The target was a CENP-V/GFA domain-containing protein from Burkholderiaceae.

Target sequence: MLRTYRGGCHCQSVRFEAQIDFSEGTVKCNCTFYSKAWLWLVNVRPEAFRLLTDENALMVYRGKNPFAHHPFCKRCGVHVFDRVDMPNETGFRYVNINIMCIDDLNVDEALSAPIVYVNGLQNDWSNPPSETRHL

Starting minibinder sequence: MKKKKKITLKELIKEVSKISENNPSLMHIFFNALLQLYSEIAKTDKNIDADVSSEDLEKLIKVLESRDSRLDPEAKEFVKELKEIIKKN

In silico complex, binder last:
């Protein structure tokens, strides 16, 4: 069921609102950035995500993927969300939300669908990684 | 209505984006599969208007079919269209 959620970083300097349907699934990827940040993600369309605080509260990390922006809170360092945007003329854009940043998270609701495990480390988008217990 | 013998990377990304709108949990997977194709084409001076090879279409079809149980009817029809493009080449 699609619902409106609010959340933020640990110090609350970064706050957001998003429409999320957890029954559609959540994602864990073993690719190096998401492994090091240890993120449990839900994907939403950009229109379903709204930053409630000034963008000046964020710094942006840009890694090897030129289309991904990894903002994090300047004060507490938490990565609350990513923005991913393939070239603008294609229109493929989405937001990843760090699920653990959602206020008063109901873990049973967030796990209502199986986690989609993704083998980004091997660039294997067809098969899950052989090991997922550490993700 | 006889369709294309080929599909450009730009067209492919647009169609997969539409599929992803109805299947949010697949956005990460499909985006990164397309990113791999995009990075390879960008290295050759070609842009997203370049036609996608049959070999690369087969790679994407494999990714889409690995998630077949989550694809809606429009997405499944798109996979069929990609397979027809491969047969014509």
């Amino acid at each position: 069921m699609l619902r409106t959620y609010r959340g933020g970083c640990h110090c609350q300097s970064v706050r957001f609102e998003a429409q999320i349907d957890f029954s559609e699934g959540t994602v864990k990827c073993n690719c190096t950035f998401y492994s090091k940040a240890w993120l449990w993600l839900v994907n939403v369309r950009p229109e379903a995500f709204r930053l409630l605080t000034d963008e000046n509260a964020l710094m942006v990390y840009r890694g090897k993927n030129p289309f991904a922006h990894h903002p994090f809170c300047k004060r507490c360092g938490v990565h609350v969300f990513d923005r991913v945007d393939m070239p603008n003329e294609t229109g493929f854009r989405y937001v990843n939300i760090n699920i653990m940043c959602i206020d008063d998270l109901n873990v049973d609701e967030a796990l209502s669908a199986p986690i989609v495990y993704v083998n980004g480390l091997q660039n294997d988008w067809s098969n899950p990684p052989s090991e997922t217990r550490h993700l | 209505m006889k369709k294309k013998k080929k599909i450009t990377l730009k067209e492919l990304i647009k169609e997969v984006s539409k599929i992803s709108e109805n299947n949010p949990s697949l956005m990460h997977i499909f985006f990164n599969a397309l990113l791999q194709l995009y990075s390879e084409i960008a290295k050759t001076d070609k842009n997203i208007d370049a036609d996608v090879s049959s070999e690369d279409l087969e790679k994407l079809i494999k990714v889409l079919e690995s998630r077949d149980s989550r694809l809606d009817p429009e997405a499944k029809e798109f996979v069929k269209e990609l397979k027809e493009i491969i047969k014509k080449n």

Every structure and outcome described here was predicted by computation, and no binding was measured.

The first variant swapped His28 to Phe in the binder's second helix. The histidine had rested against the target's Val27, Cys29, Tyr34 and Val118, with a backbone hydrogen bond to Asn43. The swap was computed to be favorable, and this became the best design so far. Phenylalanine kept all those contacts and also reached the target's Leu41. This largely nonpolar pocket probably suited a ring with no polar nitrogens to bury.

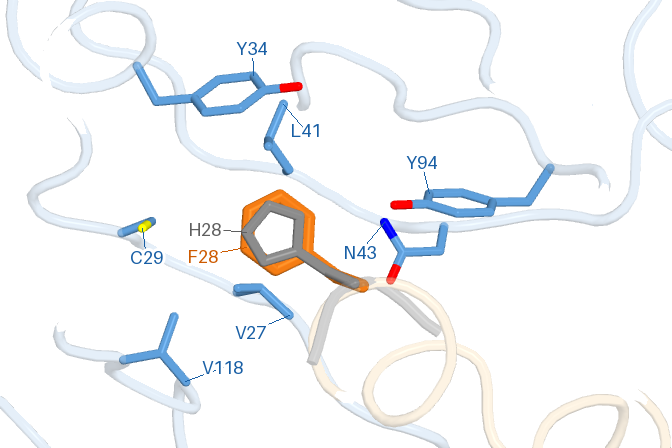
His28 to Phe among the target's Val27, Cys29, Tyr34, Leu41 and Val118, with the old side chain gray, the new one orange and target residues blue. Only one of the repeated predictions is pictured each time, with dashes for its possible hydrogen bonds; the text counts only contacts that most of the models share.

Further along that helix, Asn32, which lay against the target's Trp125, was changed to Gln. The variant ranked about the same and was not kept. Glutamine met the same tryptophan, so lengthening the amide by one carbon apparently added nothing useful.

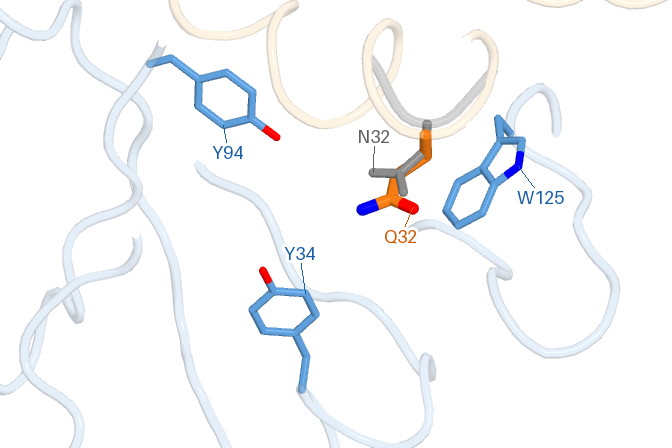
Asn32 to Gln, with the target's Tyr34, Tyr94 and Trp125.

Next came Ser17 to Pro in the first helix, with Pro24 to Ala and Phe30 to Tyr in the second. Ser17 had contacted the target's Phe92, while Pro24 only grazed its Glu24 and Asn43, and Phe30 its Phe92. This combination ranked far worse and was dropped. Pro17 and Ala24 made backbone hydrogen bonds to the target's Arg45 and Glu24, respectively, but Tyr30 found no stable partner and the binder's Phe28 lost its bond to Asn43. Proline within a helix may have distorted the backbone, though no swap was tested alone.

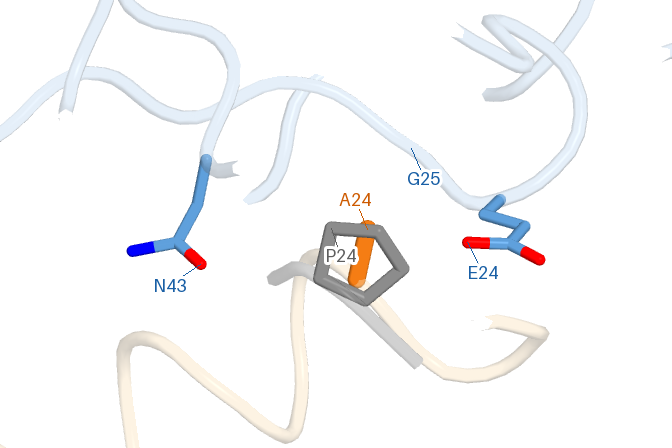
Pro24 to Ala, near the target's Glu24, Gly25 and Asn43.

Another variant combined Lys10 to Ile and Ser20 to Gln in the first helix with Tyr38 to Glu in the second. Lys10 had brushed the target's Glu89 and Thr90, Ser20 had skimmed Phe92, and Tyr38 had leaned on Phe67. The result was computed to be strongly unfavorable and was set aside. Ile10 remained marginal, and Gln20 met the target's Phe92 and hydrogen-bonded to the Arg93 backbone. Glu38, however, had no lasting contact. Replacing a ring with a charge beside an aromatic target residue plausibly contributed to the decline.

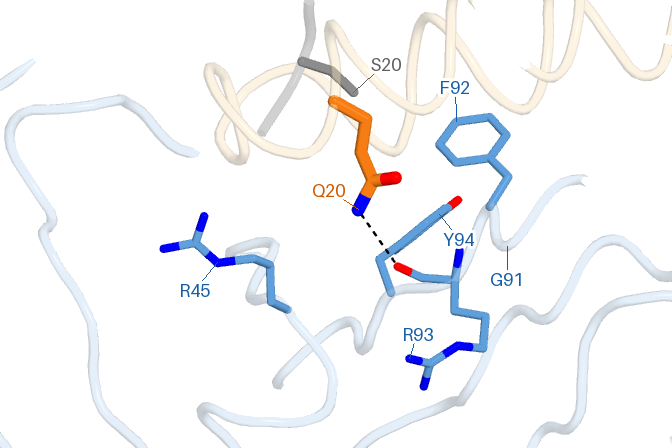
Ser20 to Gln, with the target's Arg45, Phe92 and Arg93.

In the third helix, Val63, which touched the target's Trp125, was swapped to Tyr. The design ranked much worse, so valine stayed. Tyrosine contacted both Trp125 and Ser126 of the target, but the binder's Asn32 lost Trp125 and its Ile29 lost Val118. The large ring probably disturbed the fit of these neighbors.

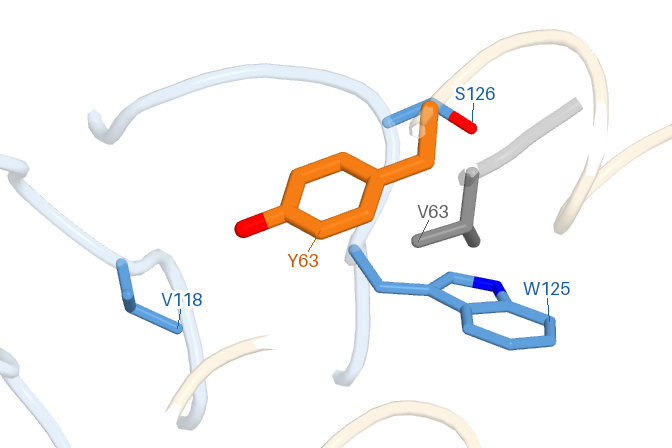
Val63 to Tyr, beside the target's Val118, Trp125 and Ser126.

Ser17 to Ile was then paired with Arg70 to Gln in the third helix. The serine had sat against the target's Phe92, and the arginine had hydrogen-bonded to the backbone of its Glu24. The pair was computed to be unfavorable and was discarded. Ile17 still met Phe92, but Gln70 hardly reached Glu24, and the binder's Lys14 and Arg67 lost contacts with the target's Thr90 and Trp125. Either crowding by the branched isoleucine or the loss of arginine's reach could have been responsible.

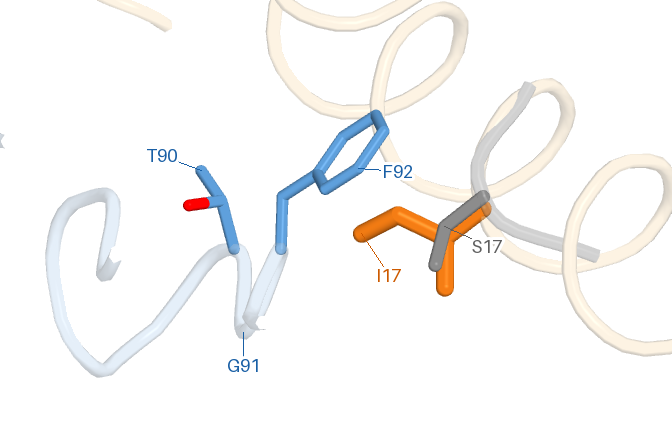
Ser17 to Ile, with the target's Thr90, Gly91 and Phe92.

Asn23, in the loop between the binder's first two helices, made only glancing contact with the target's Glu24 and was changed to His. The ranking was essentially unchanged, and the swap was not adopted. Histidine had no consistent target contact, suggesting that this position contributed little.

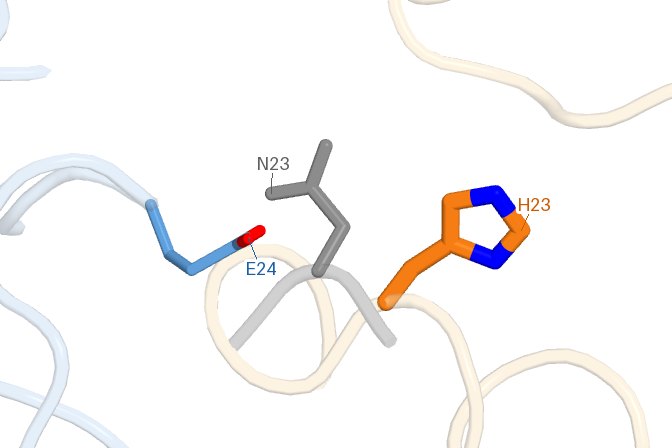
Asn23 to His, near the target's Glu24.

At the start of the second helix, Pro24, still only grazing the target's Glu24 and Asn43, was swapped to Glu. This was computed to be roughly neutral, and proline remained. The new glutamate lay against the target's Arg45 without forming a salt bridge. Opposite charges at an interface edge often gain little, because water already solvates them well.

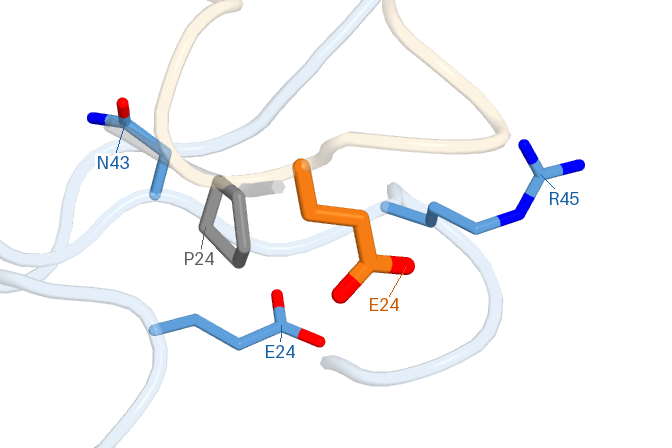
Pro24 to Glu in the binder, with the target's Glu24, Asn43 and Arg45.

The next variant carried Leu34 to Phe and Leu35 to His in the second helix, plus Arg67 to Ile in the third. Leu34 had skimmed the target's Met86, Leu35 had contacted Asn65 and Phe67, and Arg67 had hydrogen-bonded to the Trp125 backbone. It ranked far below the best design so far and went no further. Phe34 reached the target's Phe92, but His35 lost Phe67 and Ile67 held no contact. The binder's Ile13, Lys14 and Ser17 also gave up contacts. The new ring at 34 may have displaced the first helix, although the other two swaps had losses of their own.

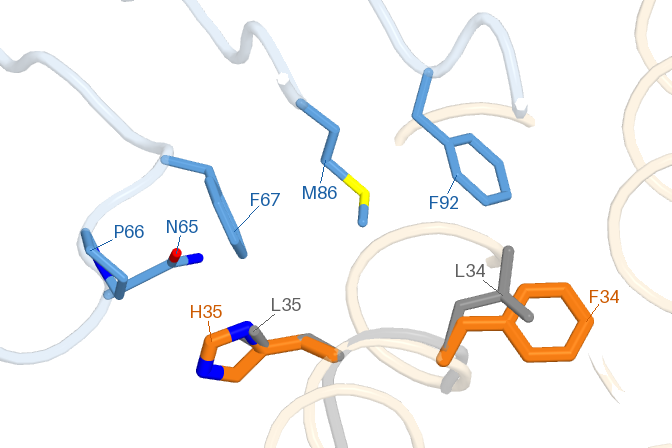
Leu34 to Phe and Leu35 to His, with the target's Asn65, Phe67, Met86 and Phe92.

Asn22 to Arg, at the end of the first helix, was tried with Ser25 to Gly, early in the second. Asn22 had lightly touched the target's Glu24 and Arg45, and Ser25 had rested on its Gly25. The variant ranked better, and both swaps were carried forward. Arg22 had no steady partner and Gly25 only brushed the target's Glu24 and Asn43, while the binder's Met27 picked up Arg45. These contacts did not explain the gain, though removing a side chain might have eased the approach to the target's backbone.

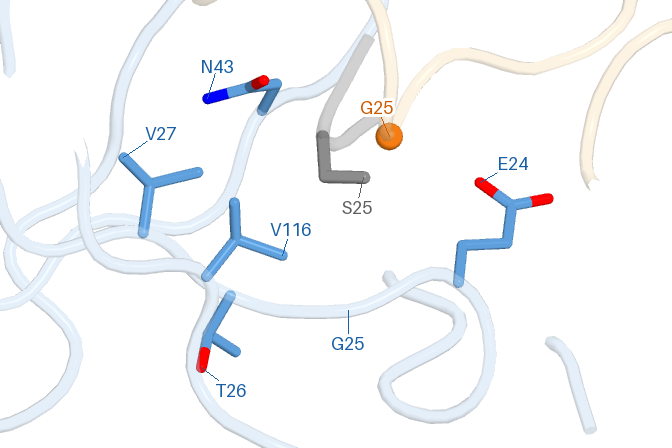
Ser25 to Gly in the binder, facing the target's Glu24, Gly25 and Asn43.

Ser17, which in this design hydrogen-bonded to the target's Gly91 backbone and touched Phe92, was swapped to Ala. The computed effect was negligible, and serine was retained. Alanine kept the Phe92 contact without the hydroxyl, so that hydrogen bond seemed dispensable, at least with a small, helix-friendly replacement.

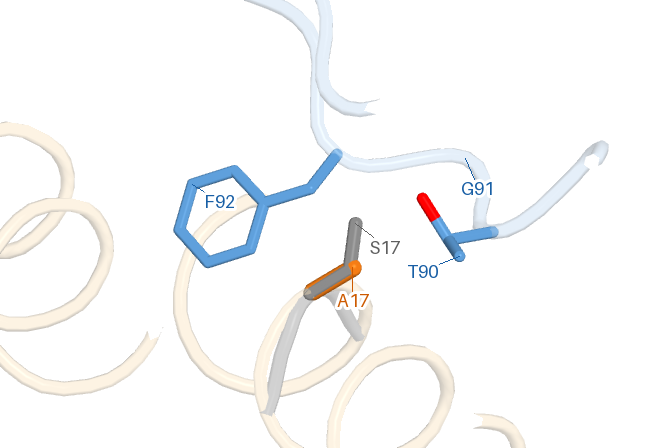
Ser17 to Ala, beside the target's Thr90, Gly91 and Phe92.

Ser20 to Val, Met27 to Ala and Leu35 to Tyr were then made together. Ser20 had only just reached the target's Phe92, Met27 had spanned Asn43, Arg45, Phe92 and Tyr94, and Leu35 had met Asn65 and Phe67. The set was computed to be favorable and became the best design so far. Val20 settled on Phe92, Ala27 kept Asn43 and Tyr94, and Tyr35 added Pro66 to the leucine's contacts. The binder's Val16 also gained Phe92, and its Pro24 gained Val44. Trimming the methionine may have let the helices sit closer while valine and tyrosine covered more nonpolar surface, but the credit could not be divided.

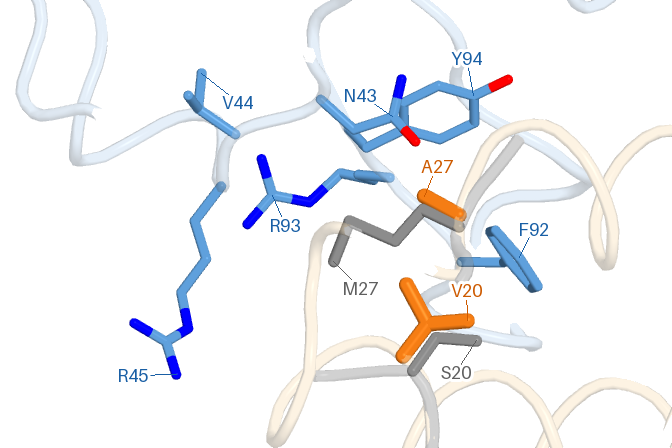
Met27 to Ala and Ser20 to Val, with the target's Asn43, Val44, Arg45, Phe92 and Tyr94.

On this background, Ala27 to Leu and Phe31 to His in the second helix joined Ser66 to Lys in the third. Ala27 had touched the target's Asn43 and Tyr94, and Ser66 its Ser126. Phe31 had filled a site lined by the target's Asn65, Phe67, Val84, Met86, Phe92 and Tyr94. The variant ranked worse and was not pursued. Leu27 added Phe92, Lys66 stayed on Ser126, and His31 kept its neighbors while hydrogen-bonding to Asn65. Burying a polar ring in this greasy site may have cost more than the bond repaid, and renewed bulk at 27 may explain why the binder's Pro24 lost Val44.

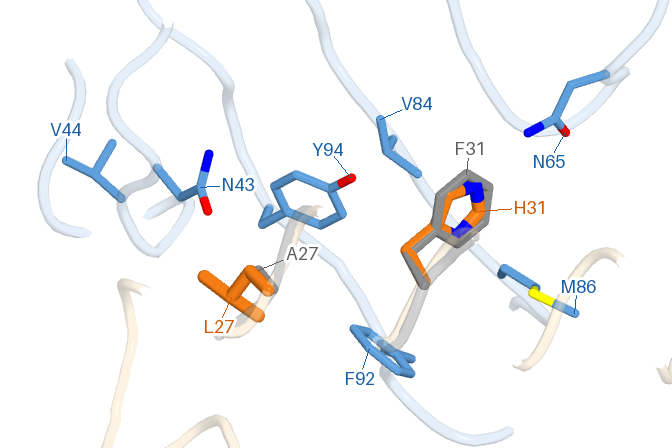
Phe31 to His and Ala27 to Leu, with the target's Asn43, Asn65, Val84, Met86, Phe92 and Tyr94.

A further variant changed Pro24 to Asn, Leu26 to Gln and Tyr38 to Val, all in the second helix. Pro24 had lain against the target's Val44 and Arg45, Leu26 had grazed Asn43, and Tyr38 had covered Phe67 and Met86. These swaps were computed to be highly unfavorable and were abandoned. Gln26 hydrogen-bonded to the backbone of the target's Glu24, but Asn24 barely reached that residue and Val38 had no stable contact. Both variants that removed Tyr38 fell sharply, suggesting that its ring mattered, though each included other swaps.

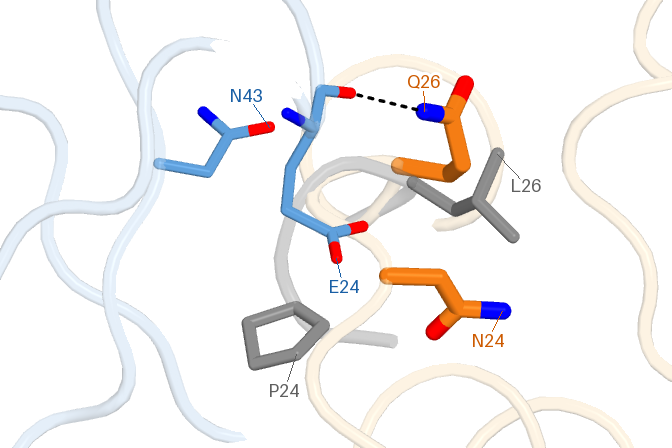
Pro24 to Asn and Leu26 to Gln near the target's Glu24 and Asn43, with the old binder overlaid on the new pose.

Pro24 to Ile was tested alone, again replacing the ring that rested on the target's Val44 and Arg45. It ranked level with the best design so far, which stayed unchanged. Isoleucine preserved both contacts and added Asn43, while the binder's Ile29 lost the target's Val116. This edge position appeared to tolerate different side chains without rewarding them.

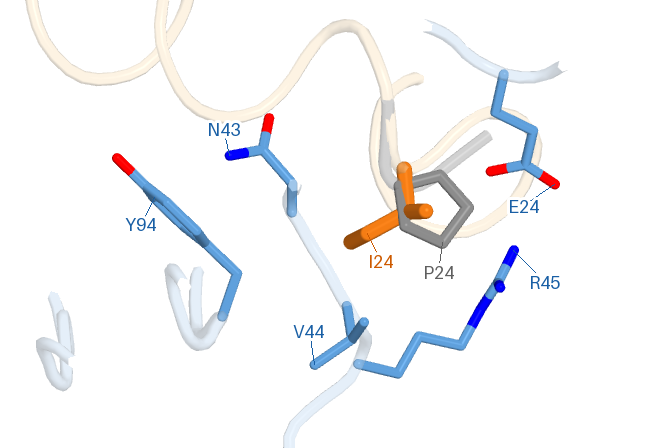
Pro24 to Ile, with the target's Asn43, Val44 and Arg45.

Ser17 to Asp was combined with Phe31 to Trp. The serine had engaged the target's Gly91 and Phe92, and the phenylalanine had occupied the site between Phe67 and Tyr94. The pair ranked worse and was left behind. Asp17 formed salt bridges with the target's Arg45 and Arg93, but Trp31 lost Asn65, Phe67, Val84 and Phe92, and the binder's Ile13 lost Thr90 and Phe92. The larger ring probably fitted poorly, and the new charge pairs did not appear to make up for the disrupted packing.

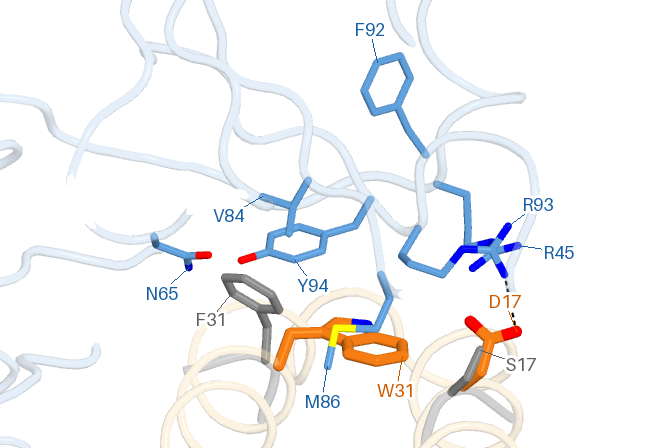
Phe31 to Trp and Ser17 to Asp, with the target's Arg45, Met86, Phe92, Arg93 and Tyr94.

Phe31 to Leu was then made by itself in that same aromatic-lined site. The computed effect was severely unfavorable, so phenylalanine stayed. Leucine held only the target's Phe92 and Tyr94, and the binder's Lys14, Val16 and Ser17 lost contacts too. Nonpolar character alone seemed insufficient, probably because it took a flat ring to span the site.

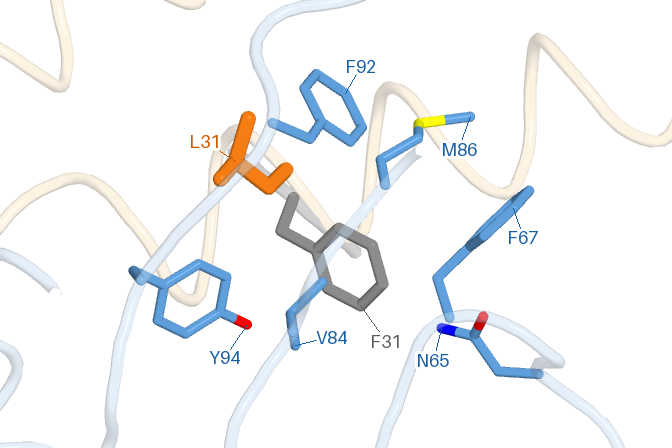
Phe31 to Leu, among the target's Asn65, Phe67, Val84, Met86, Phe92 and Tyr94.

Phe31 to Asn was paired with Leu34 to Trp, one helical turn away, where leucine had contacted the target's Met86 and Phe92. This variant ranked worse and was not kept. Like Leu31, Asn31 retained only Phe92 and Tyr94 of the phenylalanine's partners. Trp34 lay against the target's Met86 and Thr90 and hydrogen-bonded to the Thr90 backbone, while the binder's Ile13 lost its contacts with both. The tryptophan may have offered partial compensation, but it did not replace the ring at 31.

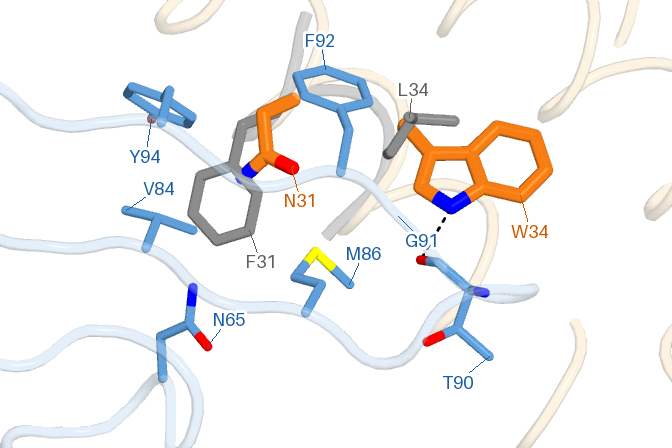
Phe31 to Asn and Leu34 to Trp, with the target's Val84, Met86, Thr90, Phe92 and Tyr94.

The best design overall carried Ser20 to Val, Asn22 to Arg, Ser25 to Gly, Met27 to Ala, His28 to Phe and Leu35 to Tyr. It ranked far better than the start, and its interface was predicted with confidence.

Final sequence: MKKKKKITLKELIKEVSKIVERNPGLAFIFFNALYQLYSEIAKTDKNIDADVSSEDLEKLIKVLESRDSRLDPEAKEFVKELKEIIKKN

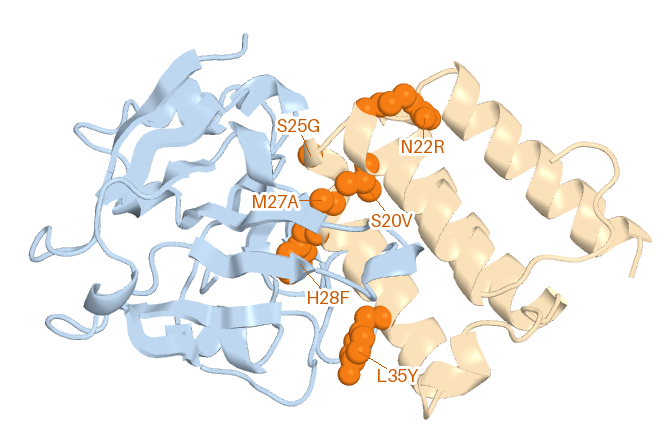
The whole final complex, with the target pale blue, the binder pale orange and side chains that differ from the start as orange spheres.

For this target, the predictions favored a second helix anchored by two phenylalanines. Phe28 filled the pocket formed by the target's Val27, Cys29, Tyr34, Leu41 and Val118, and Phe31 spanned its Phe67, Val84, Met86, Phe92 and Tyr94. Both positions had support from single swaps. Evidence from combined swaps also favored tyrosines at 35 and 38 beside the target's Phe67, small residues at 25 and 27, and valine at 20, joining the binder's Ile13, Val16 and Leu34 around the target's Phe92. At the target's Trp125, the compact Val63 was preferred to tyrosine, alongside the binder's Ile29, Asn32 and Ala33.

Positions 23, 24 and 32 tolerated the single swaps tried, and 17 accepted serine or alanine. The predictions argued against replacing Phe31 or adding bulk at 63 and, less directly, against removing Tyr38, enlarging Leu34 or placing proline at 17. New hydrogen bonds and salt bridges did not rescue variants that lost nonpolar packing.